# Reshaping an antibody against a plasmid stabilization protein

The surface this antibody covers is mostly helical, with a short strand and loop along one edge, and it mixes hydrophobic side chains with acidic ones. It belongs to a plasmid stabilization protein from Lentisphaerota, shown here as a sequence that may be a single domain.

Target: MKYKVIATEGAVKDINDIWTYIVLNDSLENADYVLAGLENSVKSLEQSPHKGHIPLELERISVLNYLEIHFKPYRIIYSIEGMSVHVFCVIDGRRNVQSIMNRRFLRW

Starting antibody Fv: VH: EVQLVESGGGLVQPGGSLRLSCAASGFIVLLYGIHWVRQAPGKGLEWVASIQPVYDTTSYADSVKGRFTISADTSKNTAYLQMNSLRAEDTAVYYCAREEQIPPRFREYFGGGGMDYWGQGTLVTVSS VL: DIQMTQSPSSLSASVGDRVTITCRASQSISNFLAWYQQKPGKAPKLLIYSATILQSGVPSRFSGSRSGTDFTLTISSLQPEDFATYYCQQDYSSPYTFGQGTKVEIK

Modelled complex:
């Protein structure tokens, strides 16, 4: 059984921002390593999308339709709709996540 | 504000050379694809060349291979198109354009990014 | 090289009409297709990338779709500012070829 994984424009931008930051502040090698880890994590959702847990920040406000998986320190936040998985954002968990979550999810 | 400004166009004889510049501001050239696209008078768009500076990868249309060289100077935030052995059919307005960078590993989920910002073009006229 | 065959080469339409422009790839290009609008004397403007995704700032009356190697740009209700030439481009593999263009004119 294989789900179709769809990245939203916001998720693609997040991944671009992560890659960009690492290229500028570290190295291309490390940026590509992080992308490989993120890709593998996103690919795993094709087979096992139910393995994630509800983000605590969203659970606190009764937003229960999102799940997350990790590729440290990154959080990959997605939802399941039928046989489709929608990746909404990828967040560096070391950063001010509360403001990012408020902007992305509460503006809906 | 993202901006691309082409320069270096002009009148040149067949067999001559020109170097076009694409000065970028509002973004870091290292992190994007840069393309040259040309349009002959009254004709459609023709892709010419591209560079991804971060990977130092280049590609060219068959019509210009061996004659044109795309390059980038990331310290000057500028891309270049060196055009040698020019022919009458190279007469065109030359645009540089930025390709939205979608990380290579995620292109299967999203496709290409397209060329989201373009310069206003520089005219190259090759005539005897 | 991947050939992009665009049709029609020109069309005439009235404000408010639904306009459809088609682009066919000579081989599979997945969703690696972009649509551009160009007005006389101006640089092209990106409308759609990844076959179906609307570029930021582009009106929602523009949409893109894909069926196999056939790609469609649709303008749901043509506006006066939409009279222009439209190009598709594949960005699947080099050389990244354009279609020949479709000129949309006032009827």
């Amino acid at each position: 059984m294989k789900y179709k994984v769809i990245a939203t424009e916001g998720a693609v931008k997040d991944i671009n921002d992560i890659w960009t930051y690492i290229v500028l502040n570290d190295s291309l090698e490390n940026a590509d390593y992080v992308l490989a880890g993120l890709e593998n994590s996103v690919k795993s959702l094709e087979q096992s999308p139910h393995k994630g847990h509800i983000p605590l920040e969203l659970e606190r406000i009764s937003v229960l339709n999102y799940l997350e998986i990790h590729f440290k320190p990154y959080r990959i936040i997605y939802s399941i709709e039928g046989m489709s998985v929608h990746v909404f954002c990828v967040i560096d968990g070391r950063r001010n996540v509360q403001s990012i979550m408020n902007r992305r999810f509460l503006r809906w | 504000e993202v901006q691309l400004v082409e320069s270096g166009g002009g009148l040149v004889q067949p067999g001559g050379s020109l170097r076009l510049s694409c000065a970028a501001s509002g973004f870091i050239v290292l992190l994007y694809g840069i393309h040259w696209v040309r349009q002959a008078p009254g004709k459609g768009l023709e892709w010419v060349a591209s560079i991804q500076p971060v990977y130092d990868t280049t590609s060219y249309a068959d019509s210009v291979k061996g004659r044109f060289t795309i390059s980038a100077d990331t310290s000057k935030n500028t891309a270049y198109l060196q055009m040698n052995s020019l022919r009458a059919e190279d007469t065109a307005v030359y645009y540089c354009a930025r390709e939205e960078q979608i990380p290579p590993r995620f292109r299967e989920y999203f496709g290409g990014g397209g060329m989201d910002y373009w310069g206003q073009g520089t005219l190259v006229t090759v005539s005897s | 090289d991947i050939q992009m065959t665009q049709s029609p080469s020109s069309l005439s339409a009235s404000v408010g009409d639904r306009v459809t422009i088609t682009c066919r790839a000579s081989q599979s290009i997945s969703n690696f297709l972009a649509w551009y609008q160009q007005k006389p004397g101006k640089a092209p403007k990106l409308l759609i990338y990844s076959a179906t995704i609307l570029q930021s700032g582009v009106p929602s009356r523009f949409s893109g779709s894909r069926s196999g190697t056939d790609f469609t740009l649709t303008i749901s209700s043509l506006q006066p500012e939409d009279f222009a030439t439209y190009y598709c481009q594949q960005d699947y593999s080099s050389p990244y070829t354009f279609g020949q263009g479709t000129k949309v004119e006032i009827k």

Every structure and outcome here is a computed prediction, not an assay result. HC and LC mark the antibody's heavy and light chains, each numbered sequentially. Each round starts from the best design so far and is compared with it.

## 1. What does Y to V at HC position 109 do?

Result: The variant is a poorer predicted binder. HC Y109, in CDR-H3, packs against V5 on the target's strand, whereas valine yields no reliable pose. A short side chain may be unable to fill the ring's place. Tyrosine stays.

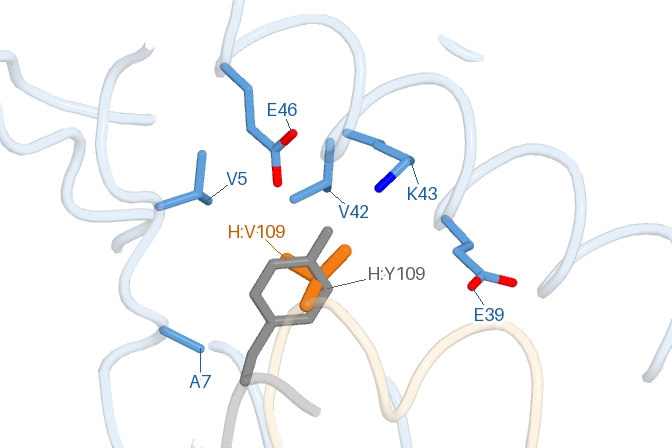
HC Y to V at 109 near target V5, A7 and E39, with the old side chain gray, the new one orange and target residues blue. In every panel, a dashed line is a polar contact in that particular model; a bond that most other predictions lack is treated as absent in the text.

## 2. How does Y to V at HC position 55 fare?

Result: The modelled interaction gets weaker. In CDR-H2, HC Y55 rests on target W19 and L28 and hydrogen bonds to D32. The valine variant cannot be placed with confidence, plausibly because it lacks both the broad ring and the hydroxyl. It is dropped.

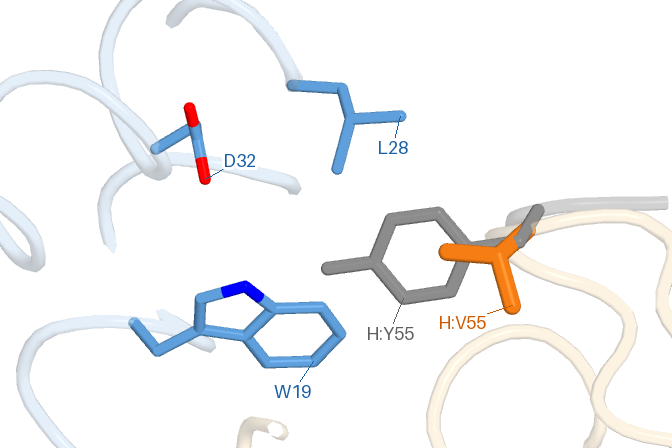
HC Y to V at 55, with target W19, L28 and D32.

## 3. What follows from E to L at HC position 108?

Result: Predicted binding is about the same. HC E108 in CDR-H3 sits near the like charges of target E39 and E46. Leucine removes that pairing but finds no lasting contact, so the repulsion may cost little. Glutamate stays.

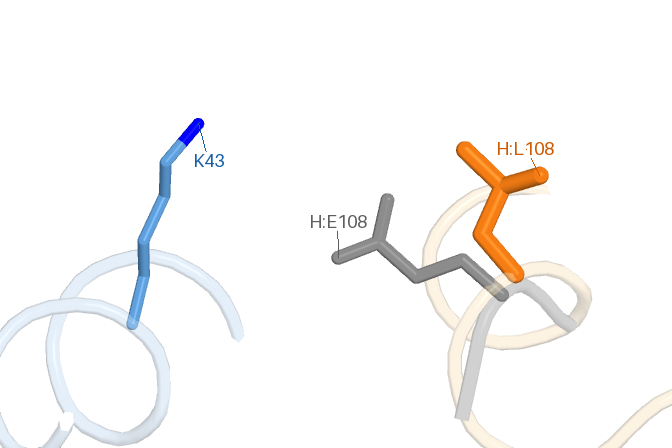
HC E to L at 108, with target K43.

## 4. What about Q to R at HC position 52?

Result: The design is essentially level by the score. Neither side chain at this CDR-H2 position keeps hold of the target, so the added charge apparently has no partner. Glutamine remains.

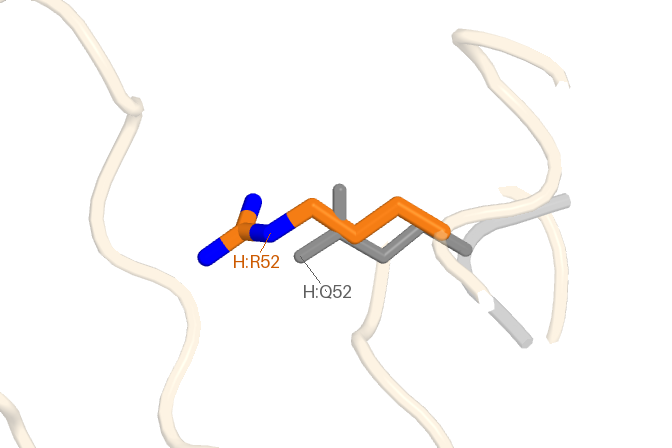
HC Q to R at 52, with no target residue close enough to draw.

## 5. What does I to R at LC position 53 do?

Result: This design is predicted to bind more tightly. LC I53 in CDR-L2 has no steady contact, but arginine hydrogen bonds to the backbone of target A7, and LC Y49 gains a hydrogen bond to target E9. Arginine's length and polar tip probably let it reach the strand. This becomes the best design so far.

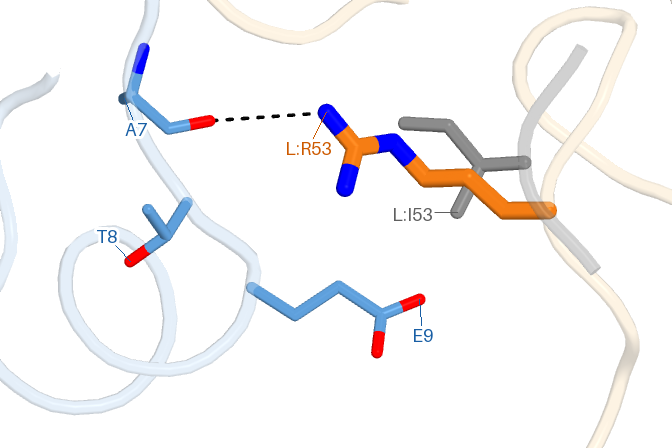
LC I to R at 53, with target A7, T8 and E9.

## 6. How do V to L at HC position 29 and Y to W at LC position 96 fare together?

Result: The pair is superior by the score. Neither position, in CDR-H1 and CDR-L3 respectively, touches the target consistently before or after. HC L31 picks up packing on target T20, a contact that comes and goes between models. The effect may be indirect, and neither mutation can be credited alone. Both carry forward.

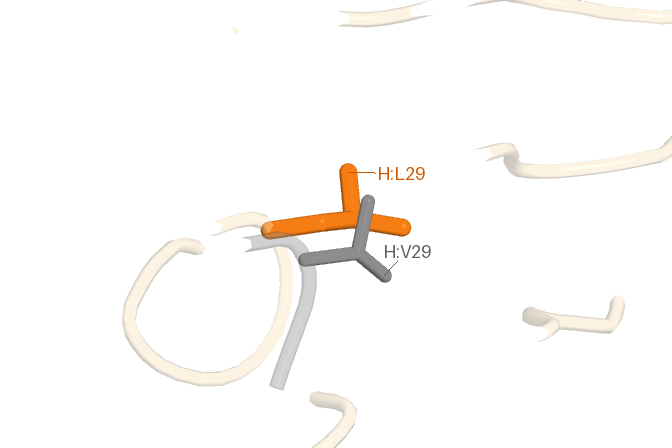
HC V to L at 29, with no target residue near enough to show.

## 7. What happens with Y to R at HC position 55?

Result: The mutation is predicted to diminish binding. HC Y55 packs on target W19, L28 and D32 and hydrogen bonds to D32. Arginine forms a salt bridge with D32 and keeps L28, but loses W19. The charge pair apparently cannot replace the aromatic packing, so tyrosine stays.

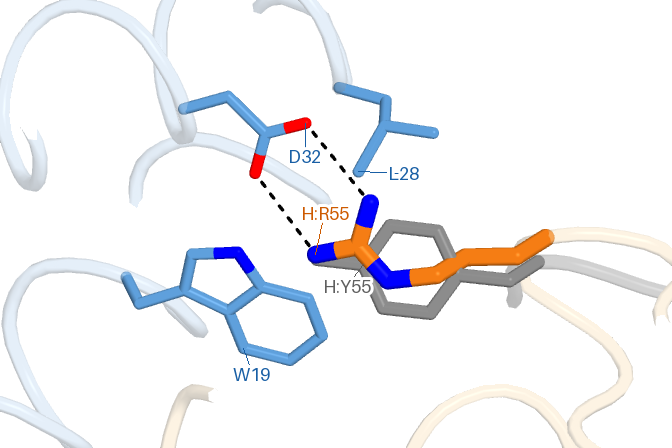
HC Y to R at 55, with target W19, L28 and D32.

## 8. What does F to I at HC position 106 do?

Result: The modelled interaction gets much weaker. HC F106 in CDR-H3 spans target I15, L35, L38, E39 and V42, while isoleucine reaches only I15 and L35. The salt bridge from HC R105 to target E39 also goes, as does the backbone hydrogen bond that HC Y109 now makes with target A7. The ring seems to seat the whole loop, and it stays.

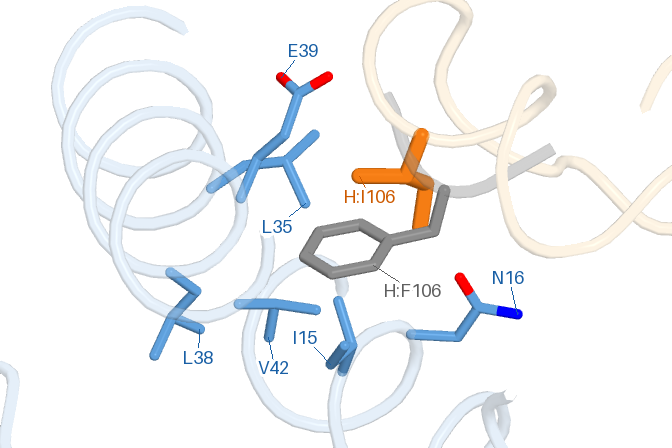
HC F to I at 106, with target I15, L35, L38, E39 and V42.

## 9. What about P to I at HC position 103?

Result: The variant is inferior by the score. HC P103 packs on target N16 and L35. Isoleucine keeps both and adds I15, though HC L31 loses target T20. These contacts explain little, and proline's rigidity may help shape CDR-H3. Proline is kept.

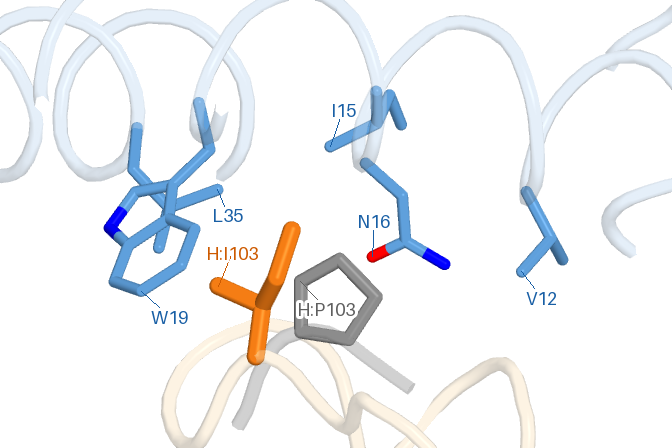
HC P to I at 103, with target I15, N16 and L35.

## 10. How does Y to K at HC position 109 fare?

Result: Lysine makes a far poorer predicted binder. By now HC Y109 packs on target V5 and V42 and hydrogen bonds to E39, besides its backbone bond to A7. With lysine, no dependable pose emerges. A flexible, charged chain is probably ill suited to those two valines, and it is discarded.

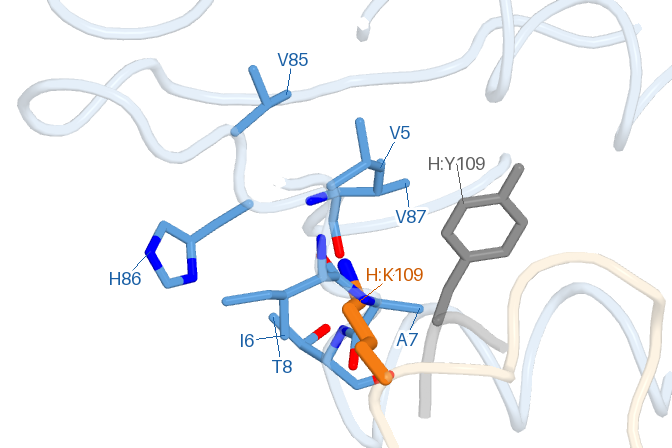
HC Y to K at 109, laid onto the earlier design's pose, with target V5, I6, A7 and T8.

## 11. What follows from L to R at HC position 31 with F to Q at HC position 110?

Result: The pair is predicted to bind much more weakly. HC L31 in CDR-H1 covers target W19, T20, V23 and L24, while arginine instead packs on N16 and forms a salt bridge with D17. HC F110 in CDR-H3 lies on target T8, E9 and V12, while glutamine only grazes A7, T8 and V12.

HC I28 also loses target L24, and HC Y109 loses V42 and its backbone bond to A7. Giving up hydrophobic packing likely hurts, but the blame cannot be divided. Neither mutation is kept.

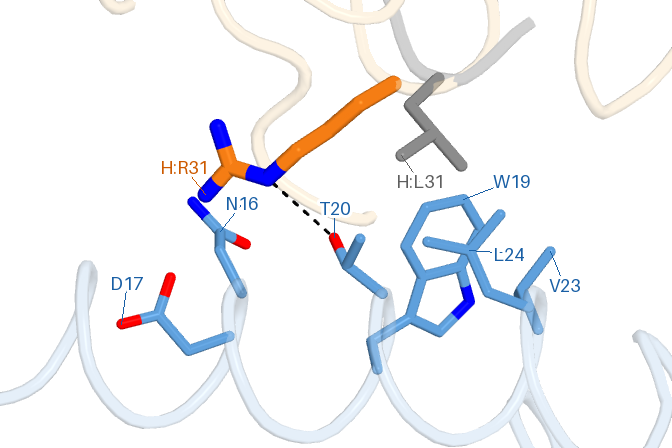
HC L to R at 31, with target N16, D17, W19, T20, V23 and L24.

## 12. What does Y to W at HC position 109 do?

Result: Predicted binding weakens. Tryptophan keeps tyrosine's packing on target V5 and V42 and adds K43, and HC E108 is no longer close to target E46. However, the hydrogen bonds to target E39 and the A7 backbone both disappear. Tyrosine's size and hydroxyl seem to suit this spot better, so it stays.

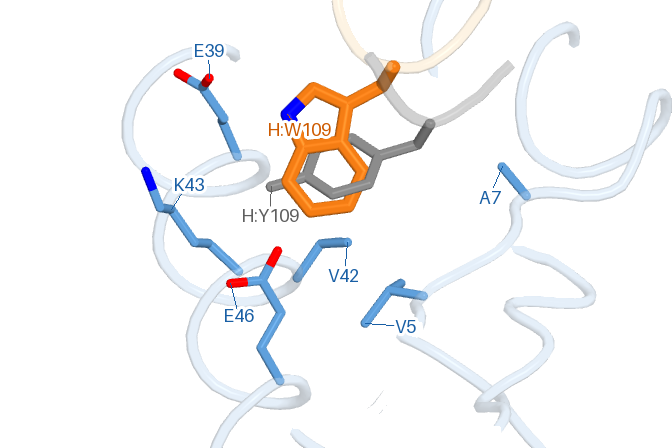
HC Y to W at 109, with target V5, A7, E39, V42 and K43.

## 13. What happens with F to D at HC position 110?

Result: The design is far inferior by the score. Phenylalanine packs on target T8, E9 and V12, but the aspartate variant has no trustworthy pose. Removing the ring and putting a negative charge near E9 could both contribute. Aspartate is dropped.

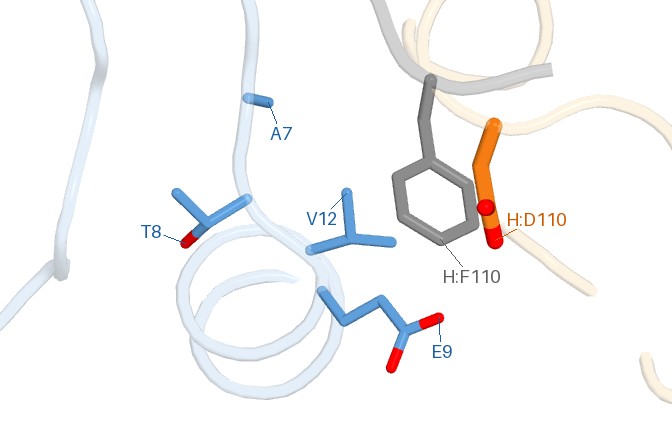
HC F to D at 110, with target T8, E9 and V12.

## 14. What happens with F to Y at HC position 110?

Result: The mutation is predicted to boost binding. Tyrosine covers the same target T8, E9 and V12, and neighbouring HC Y109 gains packing on target E39. No hydrogen bond appears for the new hydroxyl, so the gain may reflect a subtle settling of the loop. This is now the best design so far.

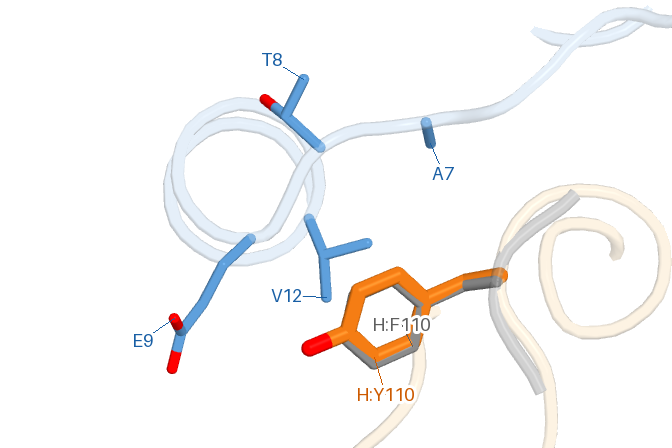
HC F to Y at 110, with target T8, E9 and V12.

## 15. How do Y to R at HC position 55 and M to L at HC position 115 fare together?

Result: The modelled interaction is weaker. Arginine again trades packing on target W19 and a hydrogen bond to D32 for a salt bridge with D32. Position 115 in CDR-H3 has no steady contact with either side chain. Round 7 suggests arginine is enough to explain the drop, leaving leucine's own effect unknown. Neither carries forward.

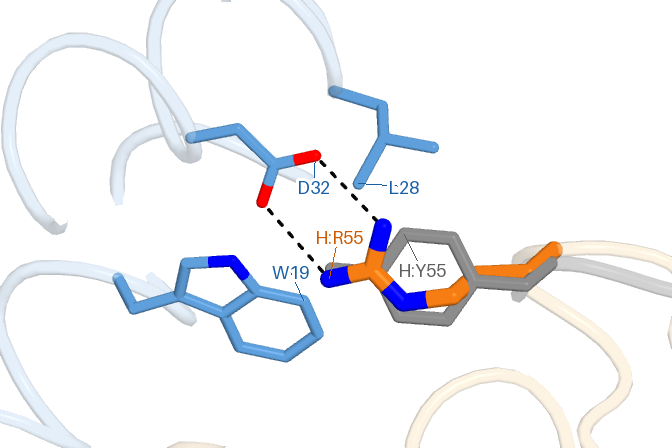
HC Y to R at 55, with target W19, L28 and D32.

## The best design and what the target wants

The best design overall comes from round 14 and is a far better predicted binder than the start, with a confidently modelled interface. It carries I to R at LC position 53, Y to W at LC position 96, V to L at HC position 29 and F to Y at HC position 110.

Final design: VH: EVQLVESGGGLVQPGGSLRLSCAASGFILLLYGIHWVRQAPGKGLEWVASIQPVYDTTSYADSVKGRFTISADTSKNTAYLQMNSLRAEDTAVYYCAREEQIPPRFREYYGGGGMDYWGQGTLVTVSS VL: DIQMTQSPSSLSASVGDRVTITCRASQSISNFLAWYQQKPGKAPKLLIYSATRLQSGVPSRFSGSRSGTDFTLTISSLQPEDFATYYCQQDYSSPWTFGQGTKVEIK

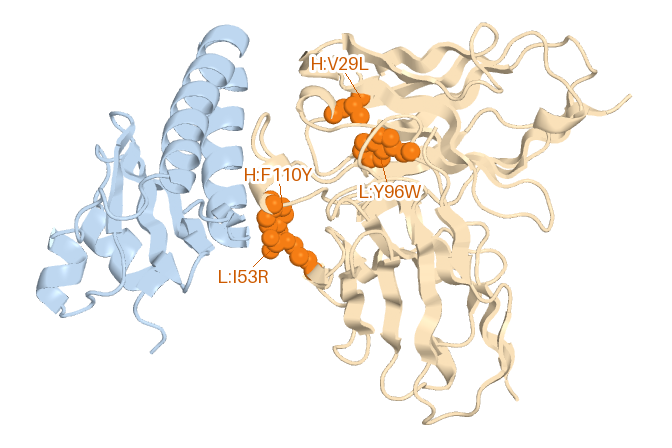
The final complex, target pale blue and antibody pale orange, with side chains that differ from the start as orange spheres.

The predictions favor an aromatic CDR-H3: phenylalanine at HC 106 against target I15, L35, L38 and V42, tyrosine at HC 109 between target V5 and E39, and tyrosine at HC 110 over target T8, E9 and V12. Proline is preferred at HC 103, and HC R105 supplies a salt bridge to target E39.

Around target W19, they favor tyrosine at HC 55, which combines packing with a hydrogen bond to D32, and probably leucine at HC 31. Arginine is favored at LC 53, although the light chain hydrogen bonds from round 5 are not among the final model's steady contacts.

The predictions argue against shrinking these rings, enlarging HC 109 to tryptophan, or replacing hydrophobic packing with charge, even when a new salt bridge forms.